The surface this binder covers on the NUMOD4 domain-containing protein from Chryseobacterium is made of strands, helical segments and loops. Nonpolar side chains, including valine, isoleucine and leucine, lie beside a tyrosine and among charged arginines and glutamates. The binder is a 69-residue miniprotein that lays two helices across this patch. All structures and outcomes here are computed predictions, and none has been measured experimentally.

Target sequence: MAEGLMKLLSLSLESFPNEVWEEIPGYEDRYMVSNYARVKSIINRNPRIIKKSISSGKYKVTLVNKRGRITSIGCGRLVAKTFIREPNSDEVVRYRDENVLNDILSNIYFSTRSECLRASPRRNRMSISGERNGMAILTTNQVIEIRKKRNNGNTYNQLKDEYKVSIGCIHNIITRKKWKTV

Starting binder: SEEEEEDLRNFRRYRGDARDIIERARRKIEETDDEEKRQRHLLTIRIARQMVVDEAEALAERAAARAAQ

Predicted complex (target, then binder):
Amino acid sequence: MAEGLMKLLSLSLESFPNEVWEEIPGYEDRYMVSNYARVKSIINRNPRIIKKSISSGKYKVTLVNKRGRITSIGCGRLVAKTFIREPNSDEVVRYRDENVLNDILSNIYFSTRSECLRASPRRNRMSISGERNGMAILTTNQVIEIRKKRNNGNTYNQLKDEYKVSIGCIHNIITRKKWKTV
Amino acid sequence: SEEEEEDLRNFRRYRGDARDIIERARRKIEETDDEEKRQRHLLTIRIARQMVVDEAEALAERAAARAAQ
Repeated sequence: MAEGLMKLLSLSLESFPNEVWEEIPGYEDRYMVSNYARVKSIINRNPRIIKKSISSGKYKVTLVNKRGRITSIGCGRLVAKTFIREPNSDEVVRYRDENVLNDILSNIYFSTRSECLRASPRRNRMSISGERNGMAILTTNQVIEIRKKRNNGNTYNQLKDEYKVSIGCIHNIITRKKWKTV
Repeated sequence: SEEEEEDLRNFRRYRGDARDIIERARRKIEETDDEEKRQRHLLTIRIARQMVVDEAEALAERAAARAAQ
């Protein structure tokens, strides 16, 4: 674990075995990020590895676009948006090993804020399991009911109010963005 | 079990992201005639495939550990 974190902090321009670099969207010809979460400036064809800072317990880098705007971005989010896809507004990066400093591509994935699992603010979520602690979280049967009621003419607002979930949750259920196998 | 269901959900999210990595890399291959860039994207695809294999093995190990308790 400590050896792996040392790799993430290396300032050497030499790539690691199986390290792949990709241009960061919106920063073409300026910055690249690797699957080991190292960030490289290539501005004026003068490559250097960007030193990370720590903010709120996470690694961040500061990037400057060609218009001069300065942006501070978490390294995990940067890796995810560069290699996977641009996240939806409700997506956050999660860490397989639960170490928020371990931003390598193989350790991260997108998760939603789980509005379908709770009606309360995200920071107050207790569980993502539907029935574990009695929270207003949907069961498989309720998802089936929601889809049937939608087919019978219920509006998103009626379903949201009946099942005490967000409009976004209802939308994801109806469009099968969530619960695809039900 | 609750823990098993969460593991499966997390695995599905991880596998979905790996598929997105592969599809993005495939599009990048189609957009370029630069062999060096092509090889980078092929390496990315290989890495993403290995990510799924490794995660499936980790899932199986967690399931076995739960059964041993």

Each step makes substitutions in the reference, the best design so far, and is compared with it. Residues belong to the binder unless labelled as the target's.

## Step 1: Both helices

We begin with Asp17Pro + Leu43His + Ile47Gln + Ala58Gln. In helix 1, Asp17 forms a salt bridge with target Arg85, hydrogen-bonds to the backbone of target Phe110 and rests against target Ile84 and Tyr109. In helix 2, Leu43 and Ile47 cover target Val20, while Ala58 grazes target Arg96.

The combination is computed to be strongly unfavorable, and no reliable binding arrangement emerges. Proline probably distorts the helix while removing its polar contacts, and the polar replacements suit a valine neighbor poorly.

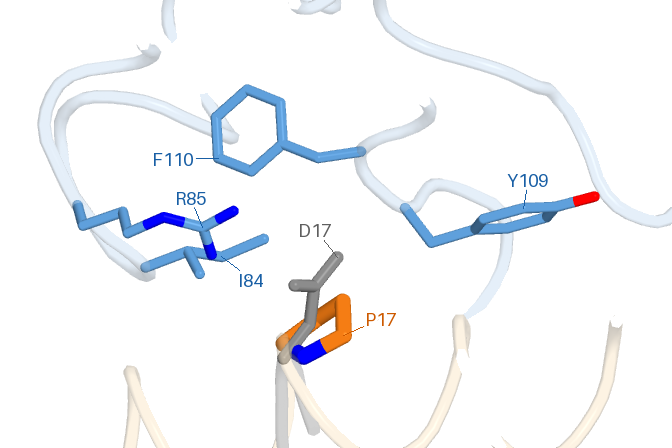
Asp17Pro near target Ile84, Arg85, Tyr109 and Phe110, with the old side chain gray, the new one orange and target residues blue. Throughout, dashed lines are the polar contacts of just the one model drawn; a bond that most other predictions lack is treated as absent in the text.

## Step 2: Two charges in helix 1

Asp20Tyr + Arg24Glu alters two salt-bridging residues. Asp20 pairs with target Arg85, while Arg24 pairs with target Glu22 and hydrogen-bonds to the backbone of target Thr82.

This pair is computed to be highly unfavorable, leaving the binder's position uncertain. Tyrosine cannot supply aspartate's charge, and the new glutamate likely repels target Glu22.

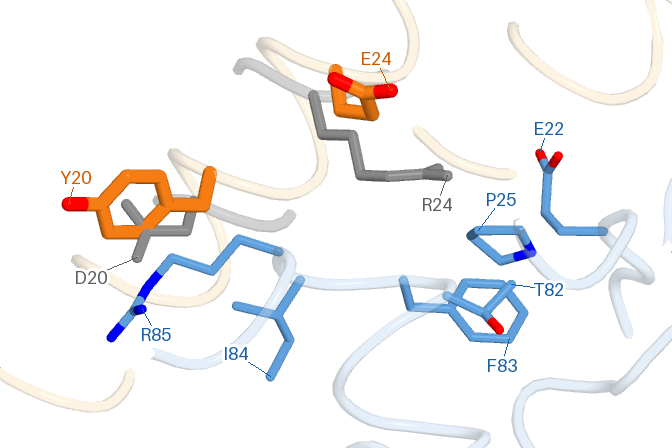
Arg24Glu and Asp20Tyr with target Glu22, Thr82 and Arg85.

## Step 3: Phenylalanine at 43

Leu43Phe enlarges a side chain that sits against target Val20.

By itself, it is computed to be very unfavorable. The ring contacts target Asn18 and Val20, but the binder shifts. Although His41 gains a hydrogen bond to target Glu22, Arg24 loses its salt bridge there, and Asp17 loses its contact with target Tyr109 and its backbone bond to target Phe110. Extra bulk seems to lever helix 1 out of place.

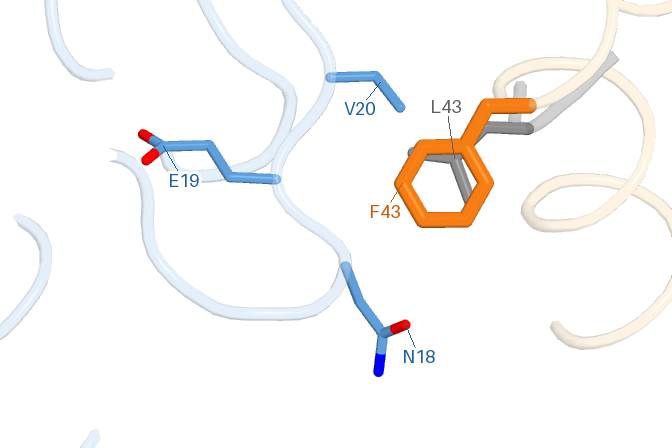
Leu43Phe beside target Asn18, Glu19 and Val20.

## Step 4: Three charges and a methionine

Next comes Arg24Thr + Arg40Val + Met51Phe + Glu55Tyr. Arg24 engages target Glu22 and Thr82, and Arg40 hydrogen-bonds to the backbone of target Trp21. Met51 lies against target Leu105 and Ser106, and Glu55 pairs with target Arg96.

The set is computed to be unfavorable by a wide margin, with no dependable placement on the target. Removing several polar links together is a plausible cause.

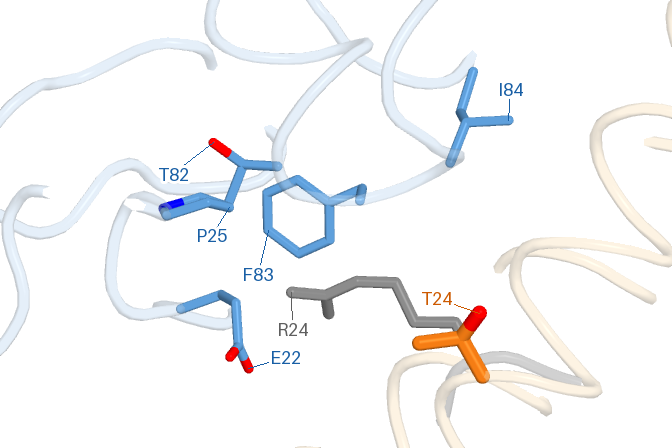
Arg24Thr with target Glu22, Thr82 and Ile84.

## Step 5: Tyrosine at 43

Leu43Tyr replaces the leucine over target Val20 with a hydroxyl-bearing ring.

It is computed to be strongly unfavorable, and its contacts cannot be assigned with confidence. Together with the phenylalanine result, this suggests too little room for an aromatic side chain.

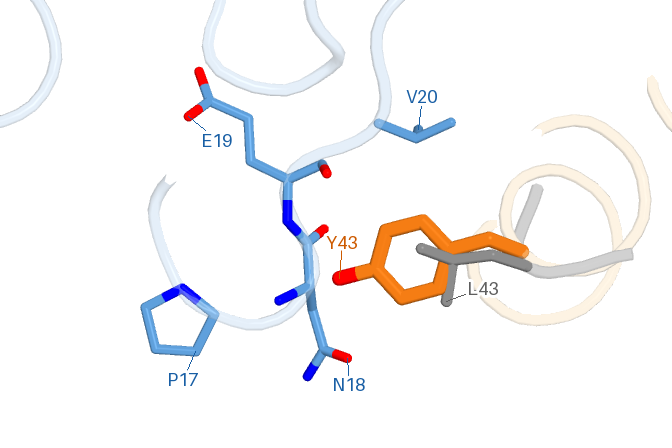
Leu43Tyr near target Pro17, Asn18 and Val20.

## Step 6: The loop and helix 2

In Asp34Ser + Thr44Val, the loop residue Asp34 has no lasting target contact, and Thr44 only brushes target Val20 and Phe83.

The pair is computed to be favorable and becomes the reference. Ser34 still lacks a steady partner, while Val44 settles against target Val20. The binder shifts, adding hydrogen bonds from Asn10 to target Arg94 and from His41 to target Glu22. Exchanging threonine's hydroxyl for a methyl plausibly suits this nonpolar spot at nearly the same size, although neither substitution is tested alone.

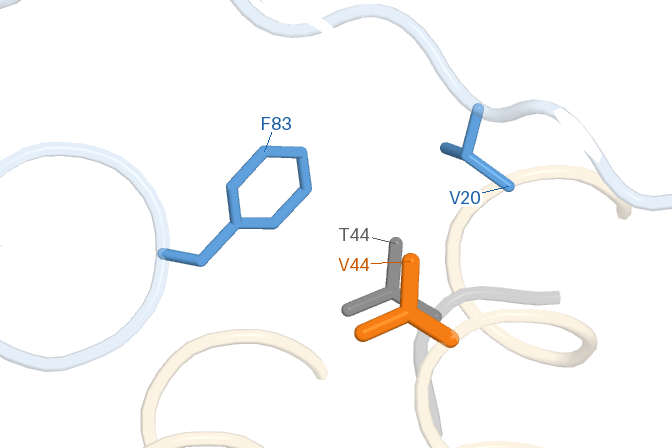
Thr44Val with target Val20 and Phe83.

## Step 7: Positions 4, 10, 21 and 43

Consider Glu4Asp + Asn10Tyr + Ile21Leu + Leu43Asn. Glu4 has no regular partner on the target. Asn10 meets target Arg94 and Tyr109, Ile21 covers target Ile84 and Leu105, and Leu43 now touches target Asn18 and Val20.

Together they are computed to be highly unfavorable. Tyr10 contacts target Arg96 and Tyr109, Leu21 meets target Phe83 and Ile84, and Asn43 retains target Val20. The binder moves, gaining helix 2 contacts but losing the Glu6 salt bridge to target Arg94, Tyr14's contact with target Tyr109 and Asp17's bond to target Phe110. Those helix 1 losses probably outweigh the gains.

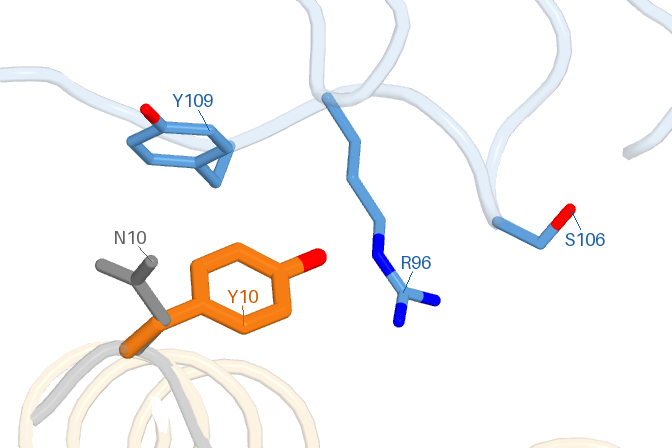
Asn10Tyr with target Arg96, Ser106 and Tyr109.

## Step 8: One smaller, one larger

Asn10Ser + Ile21Tyr shortens the residue bonded to target Arg94 and enlarges the one against target Ile84 and Leu105.

The change is computed to be very unfavorable, yielding no trustworthy complex. Serine may fall short of its partner, and tyrosine may crowd the nonpolar patch.

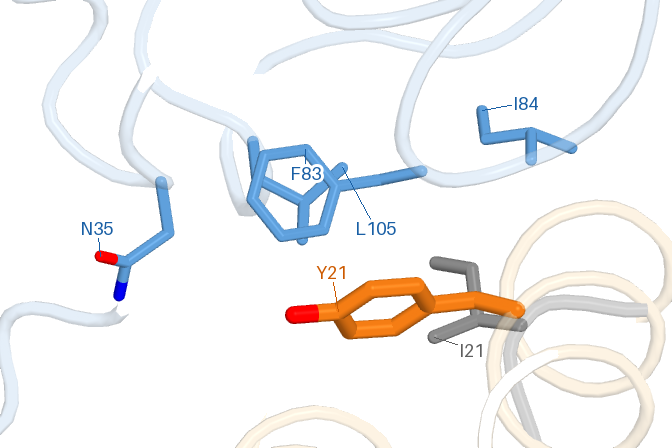
Ile21Tyr among target Asn35, Phe83, Ile84 and Leu105.

## Step 9: Three charges and a leucine

Glu6Gln + Arg24Met + Arg40Val + Leu43Phe acts on both helices. Glu6 and Arg24 pair with target Arg94 and Glu22, respectively, while Arg40 and Leu43 touch target Val20.

This variant is computed to be strongly unfavorable, and where it sits is unresolved. Likely contributors are the two neutralized salt-bridging residues and the phenylalanine that fares poorly alone.

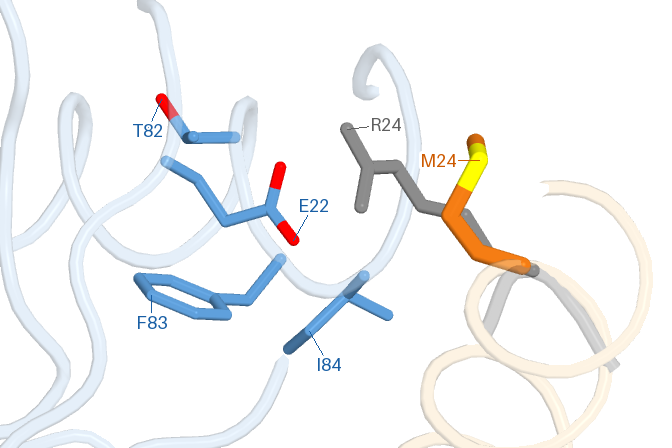
Arg24Met near target Glu22, Thr82 and Phe83.

## Step 10: Around the target's Leu105

The substitutions are Ile21Asn + Arg24His + Met51Ile + Glu55Ser. Ile21 and Met51 share target Leu105, while Arg24 and Glu55 form salt bridges with target Glu22 and Arg96, respectively.

Their joint effect is computed to be markedly unfavorable, with no clear binding geometry. The replacements probably sacrifice both nonpolar coverage and charge pairing, but their individual costs are unknown.

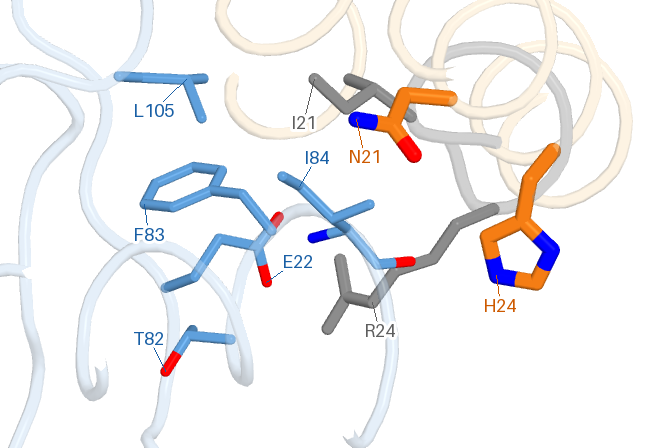
Ile21Asn and Arg24His with target Glu22, Ile84 and Leu105.

## Step 11: Positions 20 and 44

Asp20Gln + Val44Thr neutralizes a partner of target Arg85 and restores threonine beside target Val20.

These modest changes are computed to be highly unfavorable. Gln20 still touches and hydrogen-bonds to target Arg85, while Thr44 only skims target Val20 and Phe83. As the binder shifts, Glu6, Asn10 and Asp17 lose interactions with target Arg94, Tyr109 and Phe110, respectively. The missing charge, the reduced nonpolar contact or both could be responsible.

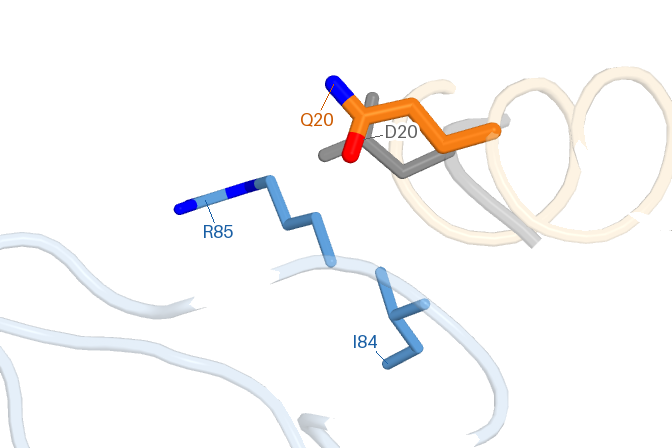
Asp20Gln beside target Ile84 and Arg85.

## Step 12: Moving arginines

Now take Glu6Arg + Arg13Gln + Tyr14Arg + Arg40Leu. Glu6 pairs with target Arg94, and Arg13 lies along target Tyr109 and Ser111. Tyr14 nestles among target Arg96, Ser106 and Tyr109, bonding to that serine's backbone. Arg40 touches target Val20.

The group is computed to be very unfavorable, and the binder cannot be placed reliably. The new arginines would face target arginines, so repulsion likely compounds the loss of the tyrosine ring.

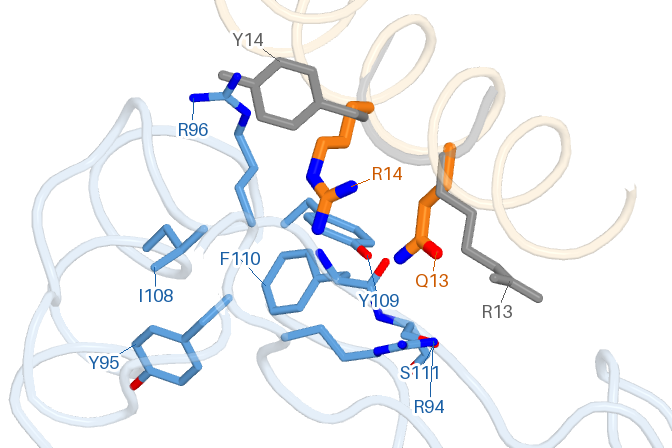
Tyr14Arg and Arg13Gln with target Arg94, Arg96, Tyr109 and Ser111.

## Step 13: Charge reversal at 13

Arg13Glu changes a residue that contacts target Tyr109 and Ser111 and lies near the similarly charged target Arg94.

The reversal is computed to be favorable, giving a new reference. The binder shifts, and Glu13 keeps both contacts while adding a hydrogen bond to target Ser111. That bond and relief of local repulsion may explain the gain in this arrangement.

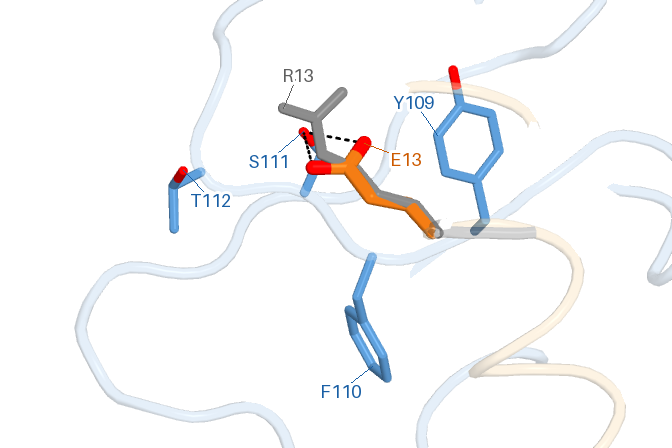
Arg13Glu with target Tyr109, Phe110 and Ser111.

## Step 14: Toward the chain ends

In Asn10His + Glu13Lys + Ala58Met + Arg62Asp, Asn10 currently hydrogen-bonds to target Arg113, and Glu13 to target Ser111. Ala58 scarcely reaches target Arg96, and Arg62 has no persistent target contact.

The result is computed to be strongly unfavorable. In the shifted complex, His10 hydrogen-bonds to target Arg94 and Tyr109, Lys13 pairs with target Glu115, Met58 meets target Arg125, and Asp62 grazes target Asn133. These reasonable-looking contacts do not explain the outcome.

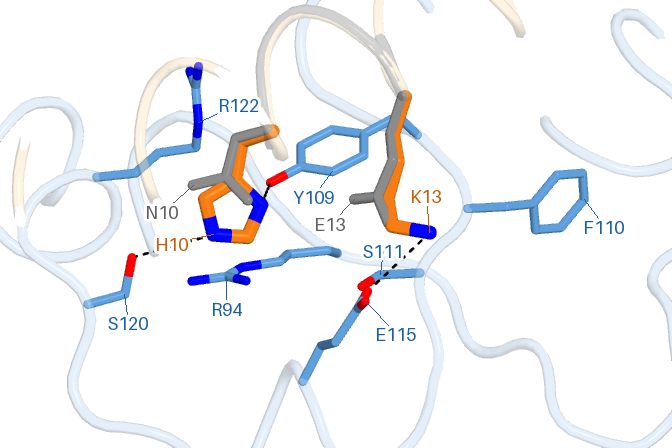
Asn10His and Glu13Lys with target Arg94, Tyr109, Ser111 and Glu115.

## Step 15: On and off the interface

Glu13Arg + Arg15Met + Arg40Lys + Leu59Tyr includes two interface positions. Glu13 contacts target Tyr109 and Ser111, while Arg40 touches target Val20 and bonds to the backbone of target Trp21. Neither Arg15 nor Leu59 consistently meets the target.

This combination is computed to be favorable and is carried forward. Arg13 forms salt bridges with target Glu91 and Glu115, despite lying near target Arg85. Lys40 keeps its predecessor's contacts and adds a salt bridge to target Glu22. Met15 and Tyr59 remain without steady target partners. The added charge pairs plausibly help, though no single substitution can be credited.

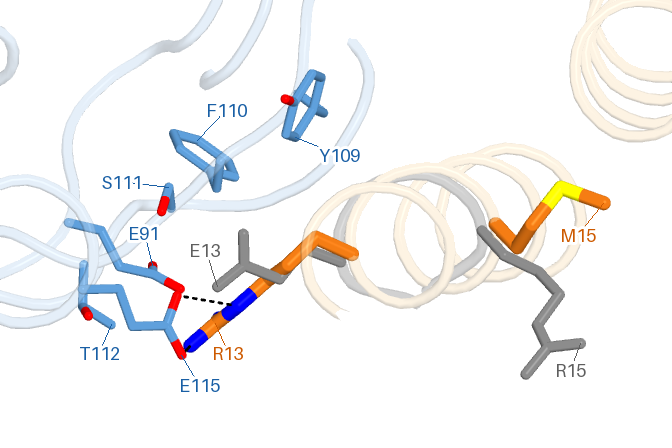
Glu13Arg and Arg15Met with target Glu91, Tyr109, Ser111 and Glu115.

## What the target favors

The best design comes from step 15. It carries Arg15Met + Asp34Ser + Arg40Lys + Thr44Val + Leu59Tyr and is computed to be far more favorable than the start.

Final binder: SEEEEEDLRNFRRYMGDARDIIERARRKIEETDSEEKRQKHLLVIRIARQMVVDEAEAYAERAAARAAQ

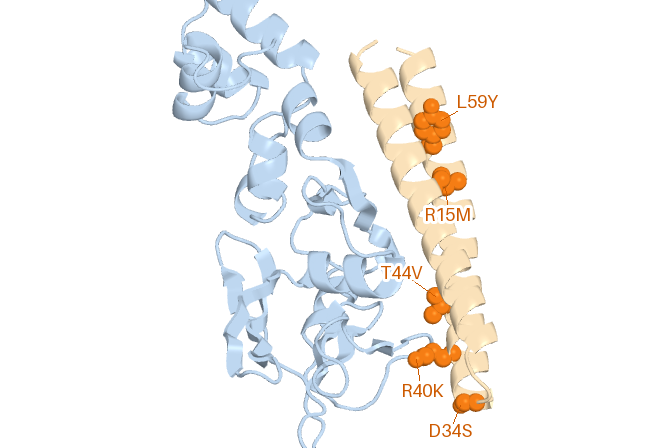
The final complex, with the target pale blue, the binder pale orange and side chains that differ from the start as orange spheres.

The predictions favor moderately sized nonpolar side chains: Ile21 and Met51 around target Leu105, and Leu43 and Val44 over target Val20. Tyr14 supplies a ring against target Tyr109 and a hydrogen bond to the backbone of target Ser106.

Around these, the favored designs match charges. Glu6 faces target Arg94, Asp17 and Asp20 face target Arg85, Glu55 faces target Arg96, and Arg24 and Lys40 share target Glu22. Asn10 and His41 add hydrogen bonds, while position 13 accepts glutamate or arginine, apparently depending on which target charges it reaches.

The predictions argue most directly against aromatic rings at position 43. Evidence from combined substitutions also discourages proline in helix 1, bulky or polar residues at 21, and neutralizing or reversing the matched charges. New contacts appear to be worth little when they displace helix 1 from its existing partners.